Client: The target is a transcriptional regulator from unclassified Spirochaetota, possibly just one domain of it: MKKVEAVIRPSSLQRIKTELSSLGIHGITVLEAGGYARQRGHKELYKGKEYDAELIPKLMIMLVTKDDMVGKIVEKISEVCYSGEIGDGKIFISPIEDVYRIRTKENGEQAL

The starting nanobody, numbered sequentially along its chain, is: EVQLVESGGGLVQAGGSLRLSCVASGIISSDGLRAWYRQPPGNERDWVATIMGSLTAYADSVKGRFTVSRDNAKNTLYLQMNSLEPEDTATYYCWDLAYDIWGQGTLVTVSS

Predicted complex (target, then binder):
Amino acid sequence: MKKVEAVIRPSSLQRIKTELSSLGIHGITVLEAGGYARQRGHKELYKGKEYDAELIPKLMIMLVTKDDMVGKIVEKISEVCYSGEIGDGKIFISPIEDVYRIRTKENGEQAL
Amino acid sequence: EVQLVESGGGLVQAGGSLRLSCVASGIISSDGLRAWYRQPPGNERDWVATIMGSLTAYADSVKGRFTVSRDNAKNTLYLQMNSLEPEDTATYYCWDLAYDIWGQGTLVTVSS
Repeated sequence: MKKVEAVIRPSSLQRIKTELSSLGIHGITVLEAGGYARQRGHKELYKGKEYDAELIPKLMIMLVTKDDMVGKIVEKISEVCYSGEIGDGKIFISPIEDVYRIRTKENGEQAL
Repeated sequence: EVQLVESGGGLVQAGGSLRLSCVASGIISSDGLRAWYRQPPGNERDWVATIMGSLTAYADSVKGRFTVSRDNAKNTLYLQMNSLEPEDTATYYCWDLAYDIWGQGTLVTVSS
């Protein structure tokens, strides 16, 4: 089992939900996050000061899935989030030892 | 039960302004992520703006013209739309992340 975590633009969430649902992934967790991003060419001024990097809204989505699904999930998230610009996000993949569903007391892949 | 209700849409000439409101009924997070989306006629729903705590982000097409804000005492999310263009014609929706709920939408028509 793998945990998949993706830091994404808020604008990407709705399409990601749709694409993951098409893969049978319905249970994702979404966390609010702040991210630093550099913007070149046109900088925003705040109180007359120029800023190269600002904290901006981001989302982190998290899910746990079977090993054989990771490639498809990464491909879908990458397709949705890709623009070629800074801020497209990152996907983190880590092993998960076990998962417990609190309501049913199931564990392992049955708890997914 | 939490519901979102948008209002303030209507017909406006290009260059004009409108302020949309989204009132939440029920208990809703004052600092949580909320967003405005819009659906142009015959098109998919597009992201417009996000607010999370004091942080904001905007689609490139609306930066400098639109401002998202909220009034927690009134449970209301606002979208101030200035310098409106015919391309801004759409049904505007508000969305709350925590409840994953949408309002019914409010129609904005911008004539040339």

Consultant: All structures and binding effects here are computed estimates that experiments would have to confirm.

Client: In the first trial, does G32S+L33V+L55W leave the target bound more firmly?

Consultant: Yes, more firmly, by prediction. In CDR2, Leu55 lay against the target's Leu55 and Pro57; the broader tryptophan covers Pro10, Glu32, Pro57 and Leu59, plausibly burying more nonpolar surface. In CDR1, Ser32 makes no steady contact, and Val33 gives up leucine's contacts with target Glu32 and Leu59. The pose shifts, bringing binder Met52 onto target Val30 and Leu31. Credit can't be divided, and all three substitutions carry forward as the current lead.

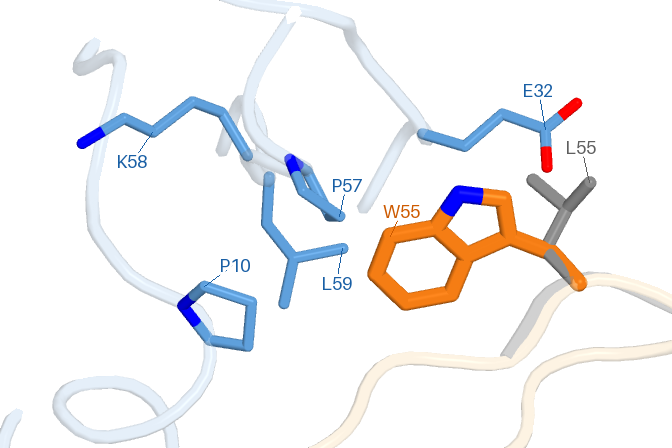
L55W near target Pro10, Glu32, Pro57 and Leu59, with the old side chain gray, the new one orange and target residues blue. Here and below, any dashes link polar atoms that lie close in one sampled model; the text goes by what most predictions agree on, which may be fewer bonds.

Client: What does T50Y+W95L+L97E+D100W do to affinity?

Consultant: It is predicted to reduce it sharply, leaving no reliable pose. In the current lead's CDR3, Trp95 rests on target Leu13, Gln14 and Lys17, Leu97 on Leu13 and Lys17, and Asp100 hydrogen-bonds to Gln14 and Thr18. Shrinking the first, charging the second and enlarging the third probably disrupts the fit against this helix.

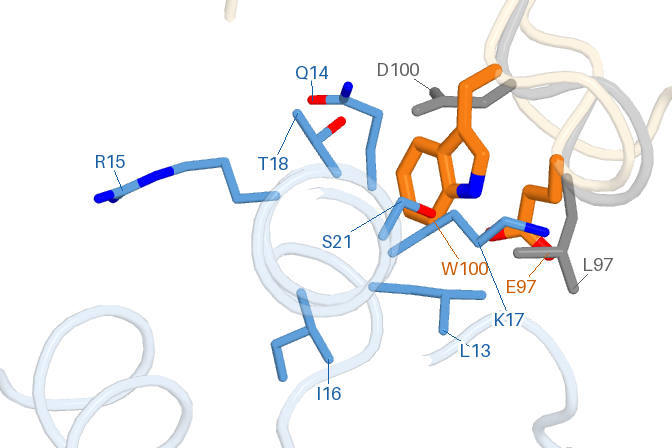
L97E and D100W, overlaid on the current lead's pose, near target Leu13, Gln14, Lys17 and Thr18.

Client: Is T50G+L97I+A98G a help, a hindrance or neither?

Consultant: A large predicted hindrance, with no dependable placement. Binder Thr50 and Ala98 only graze the target, but Leu97 both packs against target Lys17 and forms a backbone hydrogen bond with it. Isoleucine's branching beside a flexible glycine might unsettle that stretch of loop.

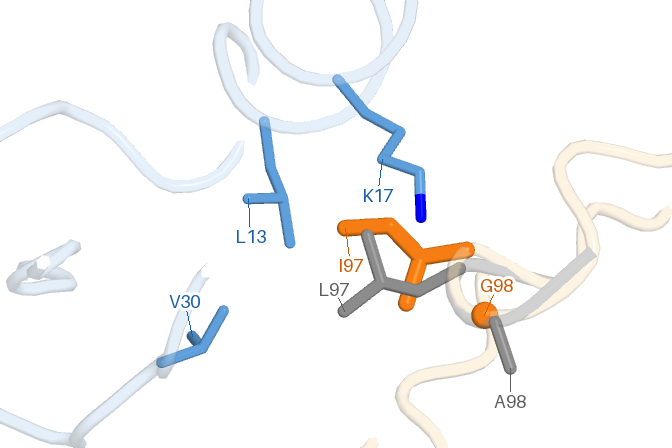
L97I and A98G, overlaid on the current lead's pose, near target Leu13, Lys17 and Val30.

Client: After S30K+W55L+T56I+A57D, does the binder attach better?

Consultant: No, it is expected to attach less well. Restored to leucine, binder position 55 leaves target Pro10, Glu32 and Leu59 for Leu55, Ile56 and Pro57. Binder Asp57 keeps target Pro57 but loses alanine's contact with Pro10, while the new lysine and isoleucine contribute little. The pose shifts, and binder Met52 leaves target Val30 and Leu31.

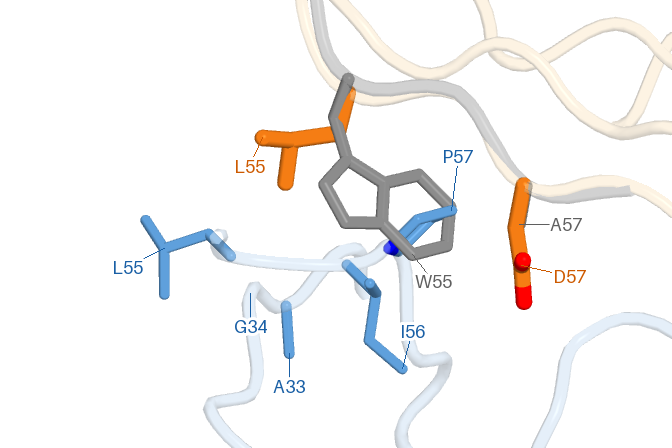
W55L and A57D near target Leu55, Ile56 and Pro57.

Client: Does W55Y+A57S+W95S+D100Y hold the target more firmly than the current lead?

Consultant: No, far less firmly in the prediction, which finds no convincing pose. Binder Trp55 and Ala57 covered target Pro10 and Pro57, and Trp95 covered Leu13. More polar replacements plausibly weaken both nonpolar patches at once, while tyrosine removes binder Asp100's hydrogen-bonding carboxylate.

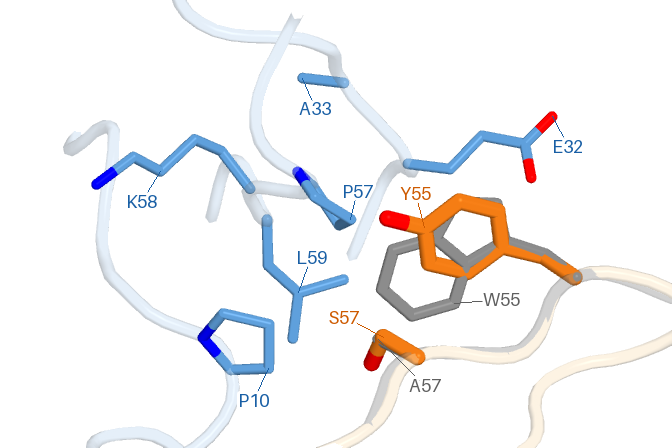
W55Y and A57S, overlaid on the current lead's pose, near target Pro10, Pro57 and Leu59.

Client: How does W55R+A57I+W95Q affect affinity?

Consultant: It reduces the computed affinity. Binder Arg55 and Gln95 make no steady contact where the tryptophans did, and Ile57 meets target Lys2, Asp67 and Val70 instead of the prolines. This is a different pose, suggesting that the polar replacements cannot hold the original site.

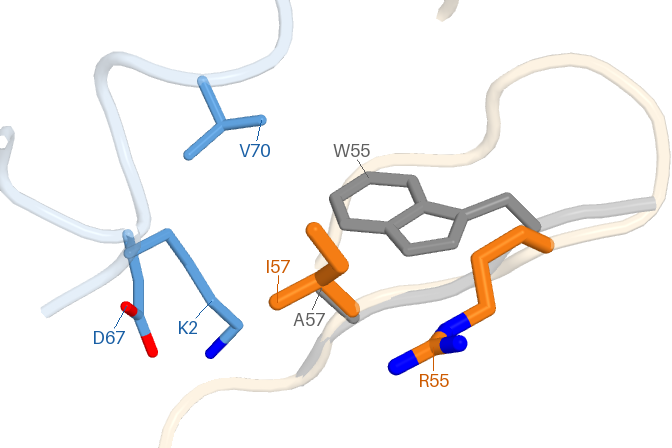
W55R and A57I, with target Lys2, Asp67 and Val70.

Client: What is your verdict on M52W+W55E+A57Y+D100H?

Consultant: A major hindrance, as modelled, with no trustworthy pose. Binder Met52 lay along the target strand from Val30 to Glu32. Tryptophan there and tyrosine at 57 may crowd the interface, while binder Glu55 would bring a negative charge near target Glu32.

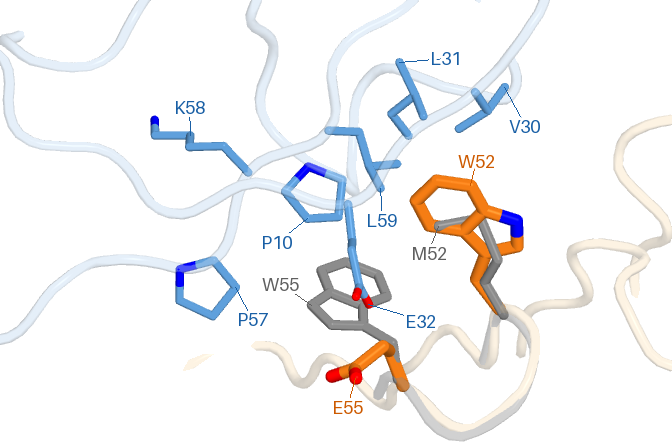
M52W and W55E, overlaid on the current lead's pose, near target Val30, Leu31, Glu32 and Leu59.

Client: Does the binder attach better with S29K+S32G+W55L?

Consultant: No, less well, by prediction. Binder Lys29 and Gly32 merely brush target Glu32. Binder Leu55 returns to target Leu55 and Pro57, and Met52 again slips off target Val30 and Leu31. Both trials containing W55L show this shift, which points toward that substitution without isolating it.

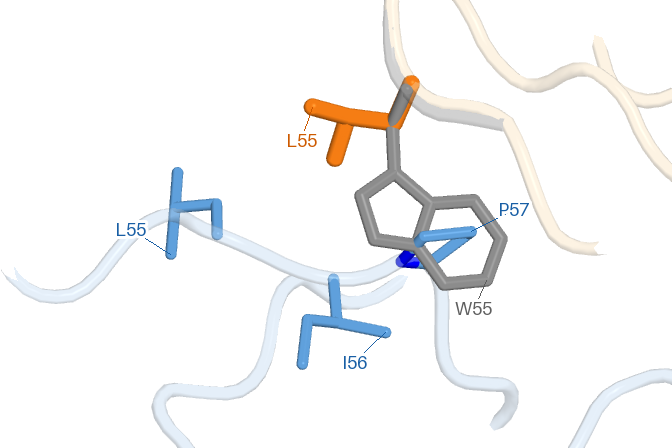
W55L near target Leu55, Ile56 and Pro57.

Client: Is the target bound more firmly after A57T+W95D+L97F?

Consultant: No, much less firmly in the model, and no pose is credible. Aspartate replaces the binder's Trp95 ring with a small charged group beside target Leu13, a likely mismatch. That could mask whatever threonine does near the target prolines or phenylalanine does near Lys17.

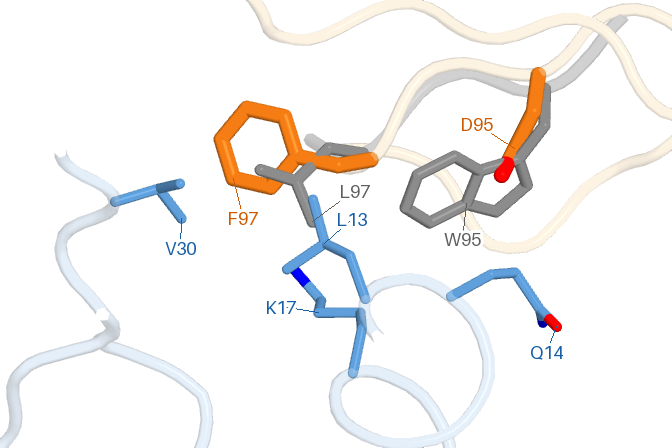
L97F and W95D, overlaid on the current lead's pose, near target Leu13, Gln14 and Lys17.

Client: What happens to affinity with V33L+M52R+W95Y?

Consultant: Predicted affinity falls steeply, and the placement is unresolved. Binder Val33 only grazed the target, but Met52 packed on its Val30 and Leu31, where arginine's charge seems ill suited. Tyrosine keeps binder position 95 aromatic, though with less surface to offer the helix.

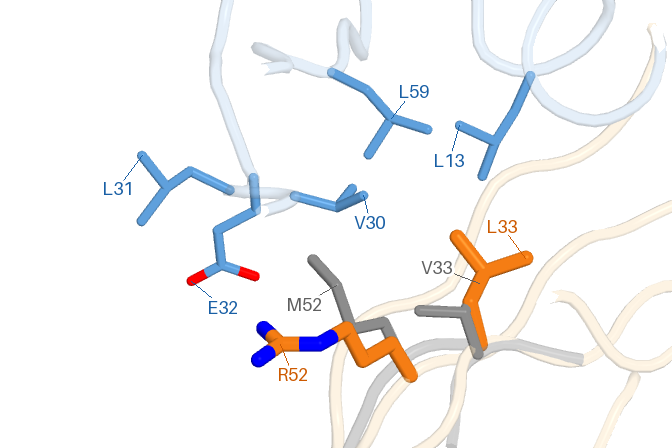
M52R and V33L, overlaid on the current lead's pose, near target Leu13, Val30, Leu31 and Glu32.

Client: Does V33F+W95F+L97E+D100N help or hinder?

Consultant: It is expected to hinder greatly, with no settled pose. Binder Glu97 might seem a partner for target Lys17, but leucine there also covered target Leu13, which a carboxylate would do poorly. The smaller ring at binder position 95 and the bulkier one at 33 could also contribute.

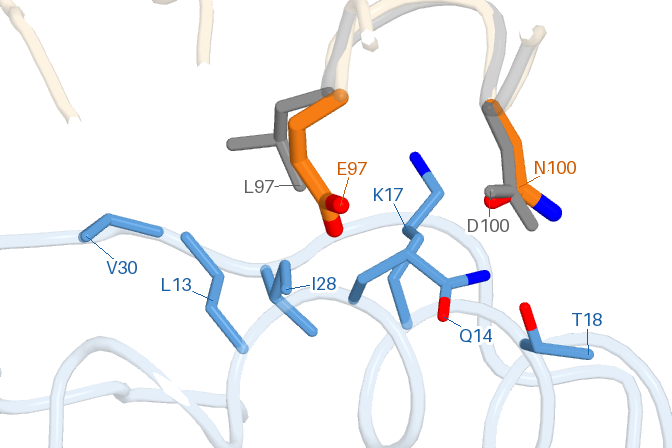
L97E and D100N, overlaid on the current lead's pose, near target Leu13, Gln14, Lys17 and Thr18.

Client: With T50Y+W95Q+L97K, is attachment better than before?

Consultant: No, the prediction is far poorer and gives no reliable pose. Binder Trp95 and Leu97 both covered target Leu13, and both become polar. The new lysine may also repel target Lys17, and tyrosine adds bulk where threonine just reached target Pro10.

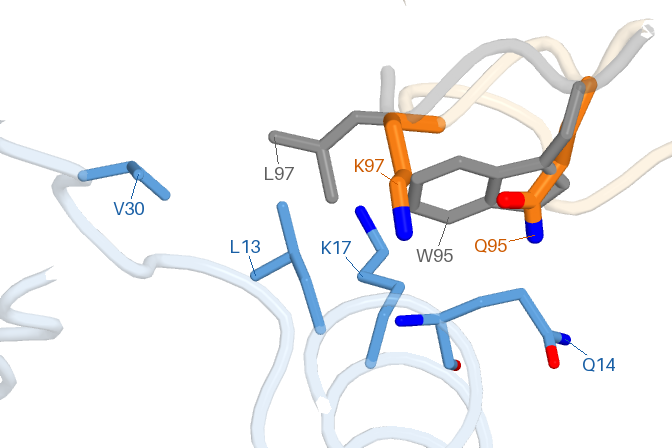
L97K and W95Q, overlaid on the current lead's pose, near target Leu13, Gln14 and Lys17.

Client: Does M52F+W55M+L97F+A98F give a firmer hold than the current lead?

Consultant: Yes, a firmer predicted hold. Binder Phe52 keeps methionine's contacts with target Val30, Leu31 and Glu32 and adds Leu59. Met55 retains target Glu32, Pro57 and Leu59, giving up Pro10. Phe97 keeps leucine's contacts and extends to target Ile28 and Val30, while Phe98 adds a backbone hydrogen bond to target Lys17. Binder Asp100 loses its hydrogen bonds, but broader nonpolar packing plausibly outweighs that. All four substitutions join the current lead, none tested alone.

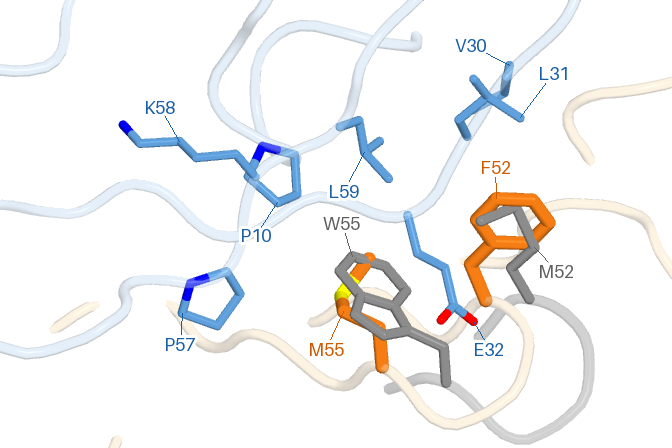
W55M and M52F near target Val30, Leu31, Glu32, Pro57 and Leu59.

Client: What does F52I+S54A+F97Y+D100F do to affinity?

Consultant: It greatly reduces computed affinity, leaving the pose undetermined. Isoleucine removes binder Phe52's flat ring from the target strand, and tyrosine adds a hydroxyl near target Ile28. Binder Ser54 bonded to target Glu32 through a backbone interaction, which alanine could in principle keep.

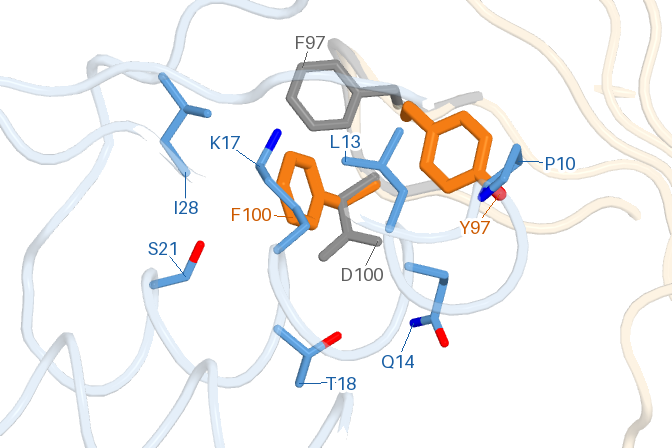
F97Y and D100F, overlaid on the current lead's pose, near target Leu13, Lys17, Thr18 and Ile28.

Client: Is F52S+W95L+D100N a help or a hindrance?

Consultant: A severe predicted hindrance, without a dependable pose. Serine is probably too small to replace binder Phe52 across target Val30, Leu31 and Leu59. Leucine likewise offers less than Trp95 to target Leu13 and Gln14, and asparagine removes a negative charge beside target Lys17.

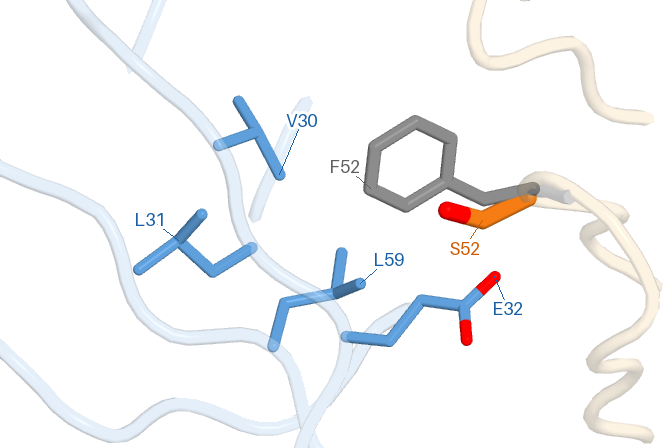
F52S, overlaid on the current lead's pose, near target Val30, Leu31, Glu32 and Leu59.

Client: Does the binder attach better after F52K+M55R+W95S?

Consultant: No, it is modelled as attaching far less well, with no convincing placement. Positive charges might seem to suit target Glu32, but binder Phe52 and Met55 also covered the nonpolar Leu59. That packing is presumably lost, along with binder Trp95's hold on the helix.

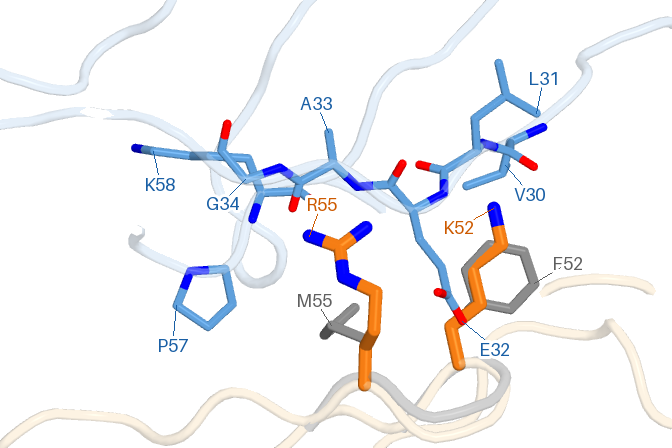
M55R and F52K, overlaid on the current lead's pose, near target Val30, Glu32 and Pro57.

Client: Does T50S+S54P+T56S+F97W bind the target more firmly?

Consultant: No, far less firmly, by prediction. Binder Trp97 keeps all of phenylalanine's contacts, so the trouble may lie in CDR2. Pro54 lacks a backbone NH and loses serine's bond to target Glu32, though binder Gly53 forms one instead. Ser50 only grazes target Pro10, and binder Phe52 moves from target Val30 and Leu31 toward the prolines.

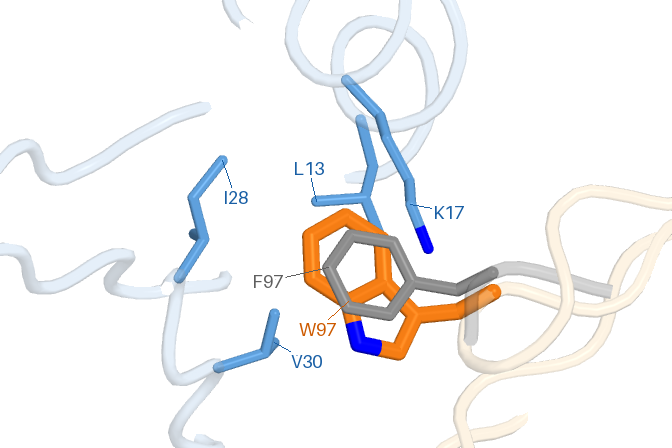
F97W near target Leu13, Lys17, Ile28 and Val30.

Client: How does affinity respond to S32G+F52M+F97L?

Consultant: It drops sharply in the prediction. These reversions shift the pose: binder Met52 holds only target Glu32 and Pro57, and Leu97 only Val30, losing the backbone bond to Lys17. Binder Ser54's bond to target Glu32 also goes. The two rings probably help seat the binder, although the glycine may matter too.

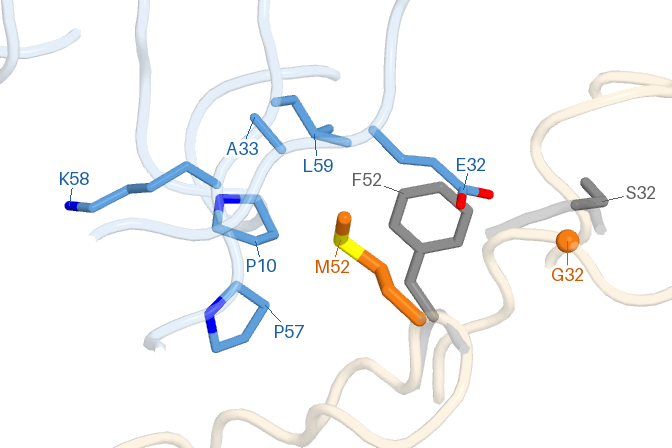
F52M and S32G near target Glu32, Pro57 and Leu59.

Client: And your verdict on F52L+S54T+F97Y?

Consultant: A large hindrance, as computed. Binder Leu52 keeps the target strand but loses Leu59, and Thr54 preserves the bond to target Glu32. Tyr97 trades packing on target Ile28 for a hydrogen bond to its backbone. These modest changes don't fully explain so large a loss.

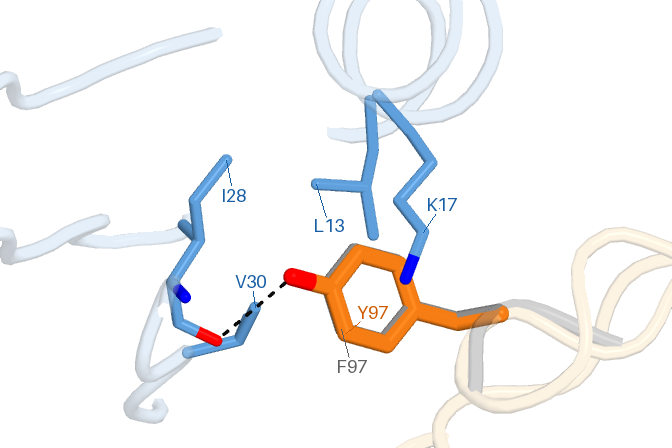
F97Y near target Leu13, Lys17, Ile28 and Val30.

Client: Which design is best overall?

Consultant: The current lead, carrying G32S+L33V+M52F+L55M+L97F+A98F relative to the start. It is predicted to bind far better than the starting nanobody, with a moderately confident interface: EVQLVESGGGLVQAGGSLRLSCVASGIISSDSVRAWYRQPPGNERDWVATIFGSMTAYADSVKGRFTVSRDNAKNTLYLQMNSLEPEDTATYYCWDFFYDIWGQGTLVTVSS

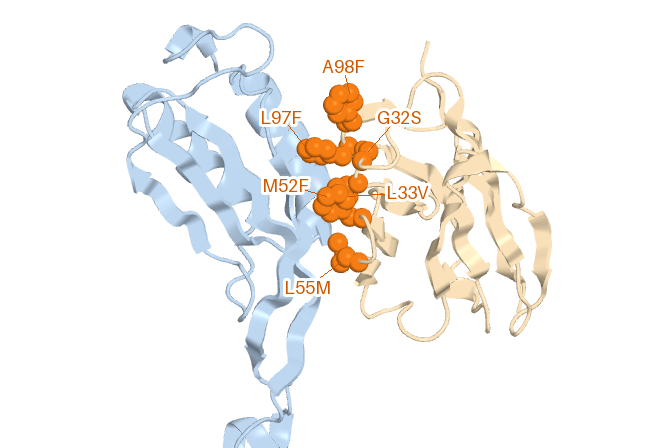
The whole final complex, with the target pale blue, the binder pale orange and side chains that differ from the start as orange spheres.

Client: What does this target want from a binder?

Consultant: The predictions favor nonpolar coverage of two neighboring patches. On the strands, binder Phe52 spans target Val30, Leu31, Glu32 and Leu59, methionine or tryptophan at 55 covers Pro57 and Leu59, and small Ala57 sits against the prolines. On the helix, binder Trp95 covers target Leu13 and Gln14, while Phe97 bridges from Leu13 and Lys17 to Ile28 and Val30. Backbone hydrogen bonds tie binder positions 97 and 98 to target Lys17, and 54 to Glu32.

The predictions disfavor charges at binder positions 52, 55, 95 and 97, smaller side chains in place of Phe52 or Phe97, and proline at 54. Every trial replacing Trp95 or Asp100 also fares worse, so both are best kept. Because substitutions always come in groups, each of these preferences remains an inference.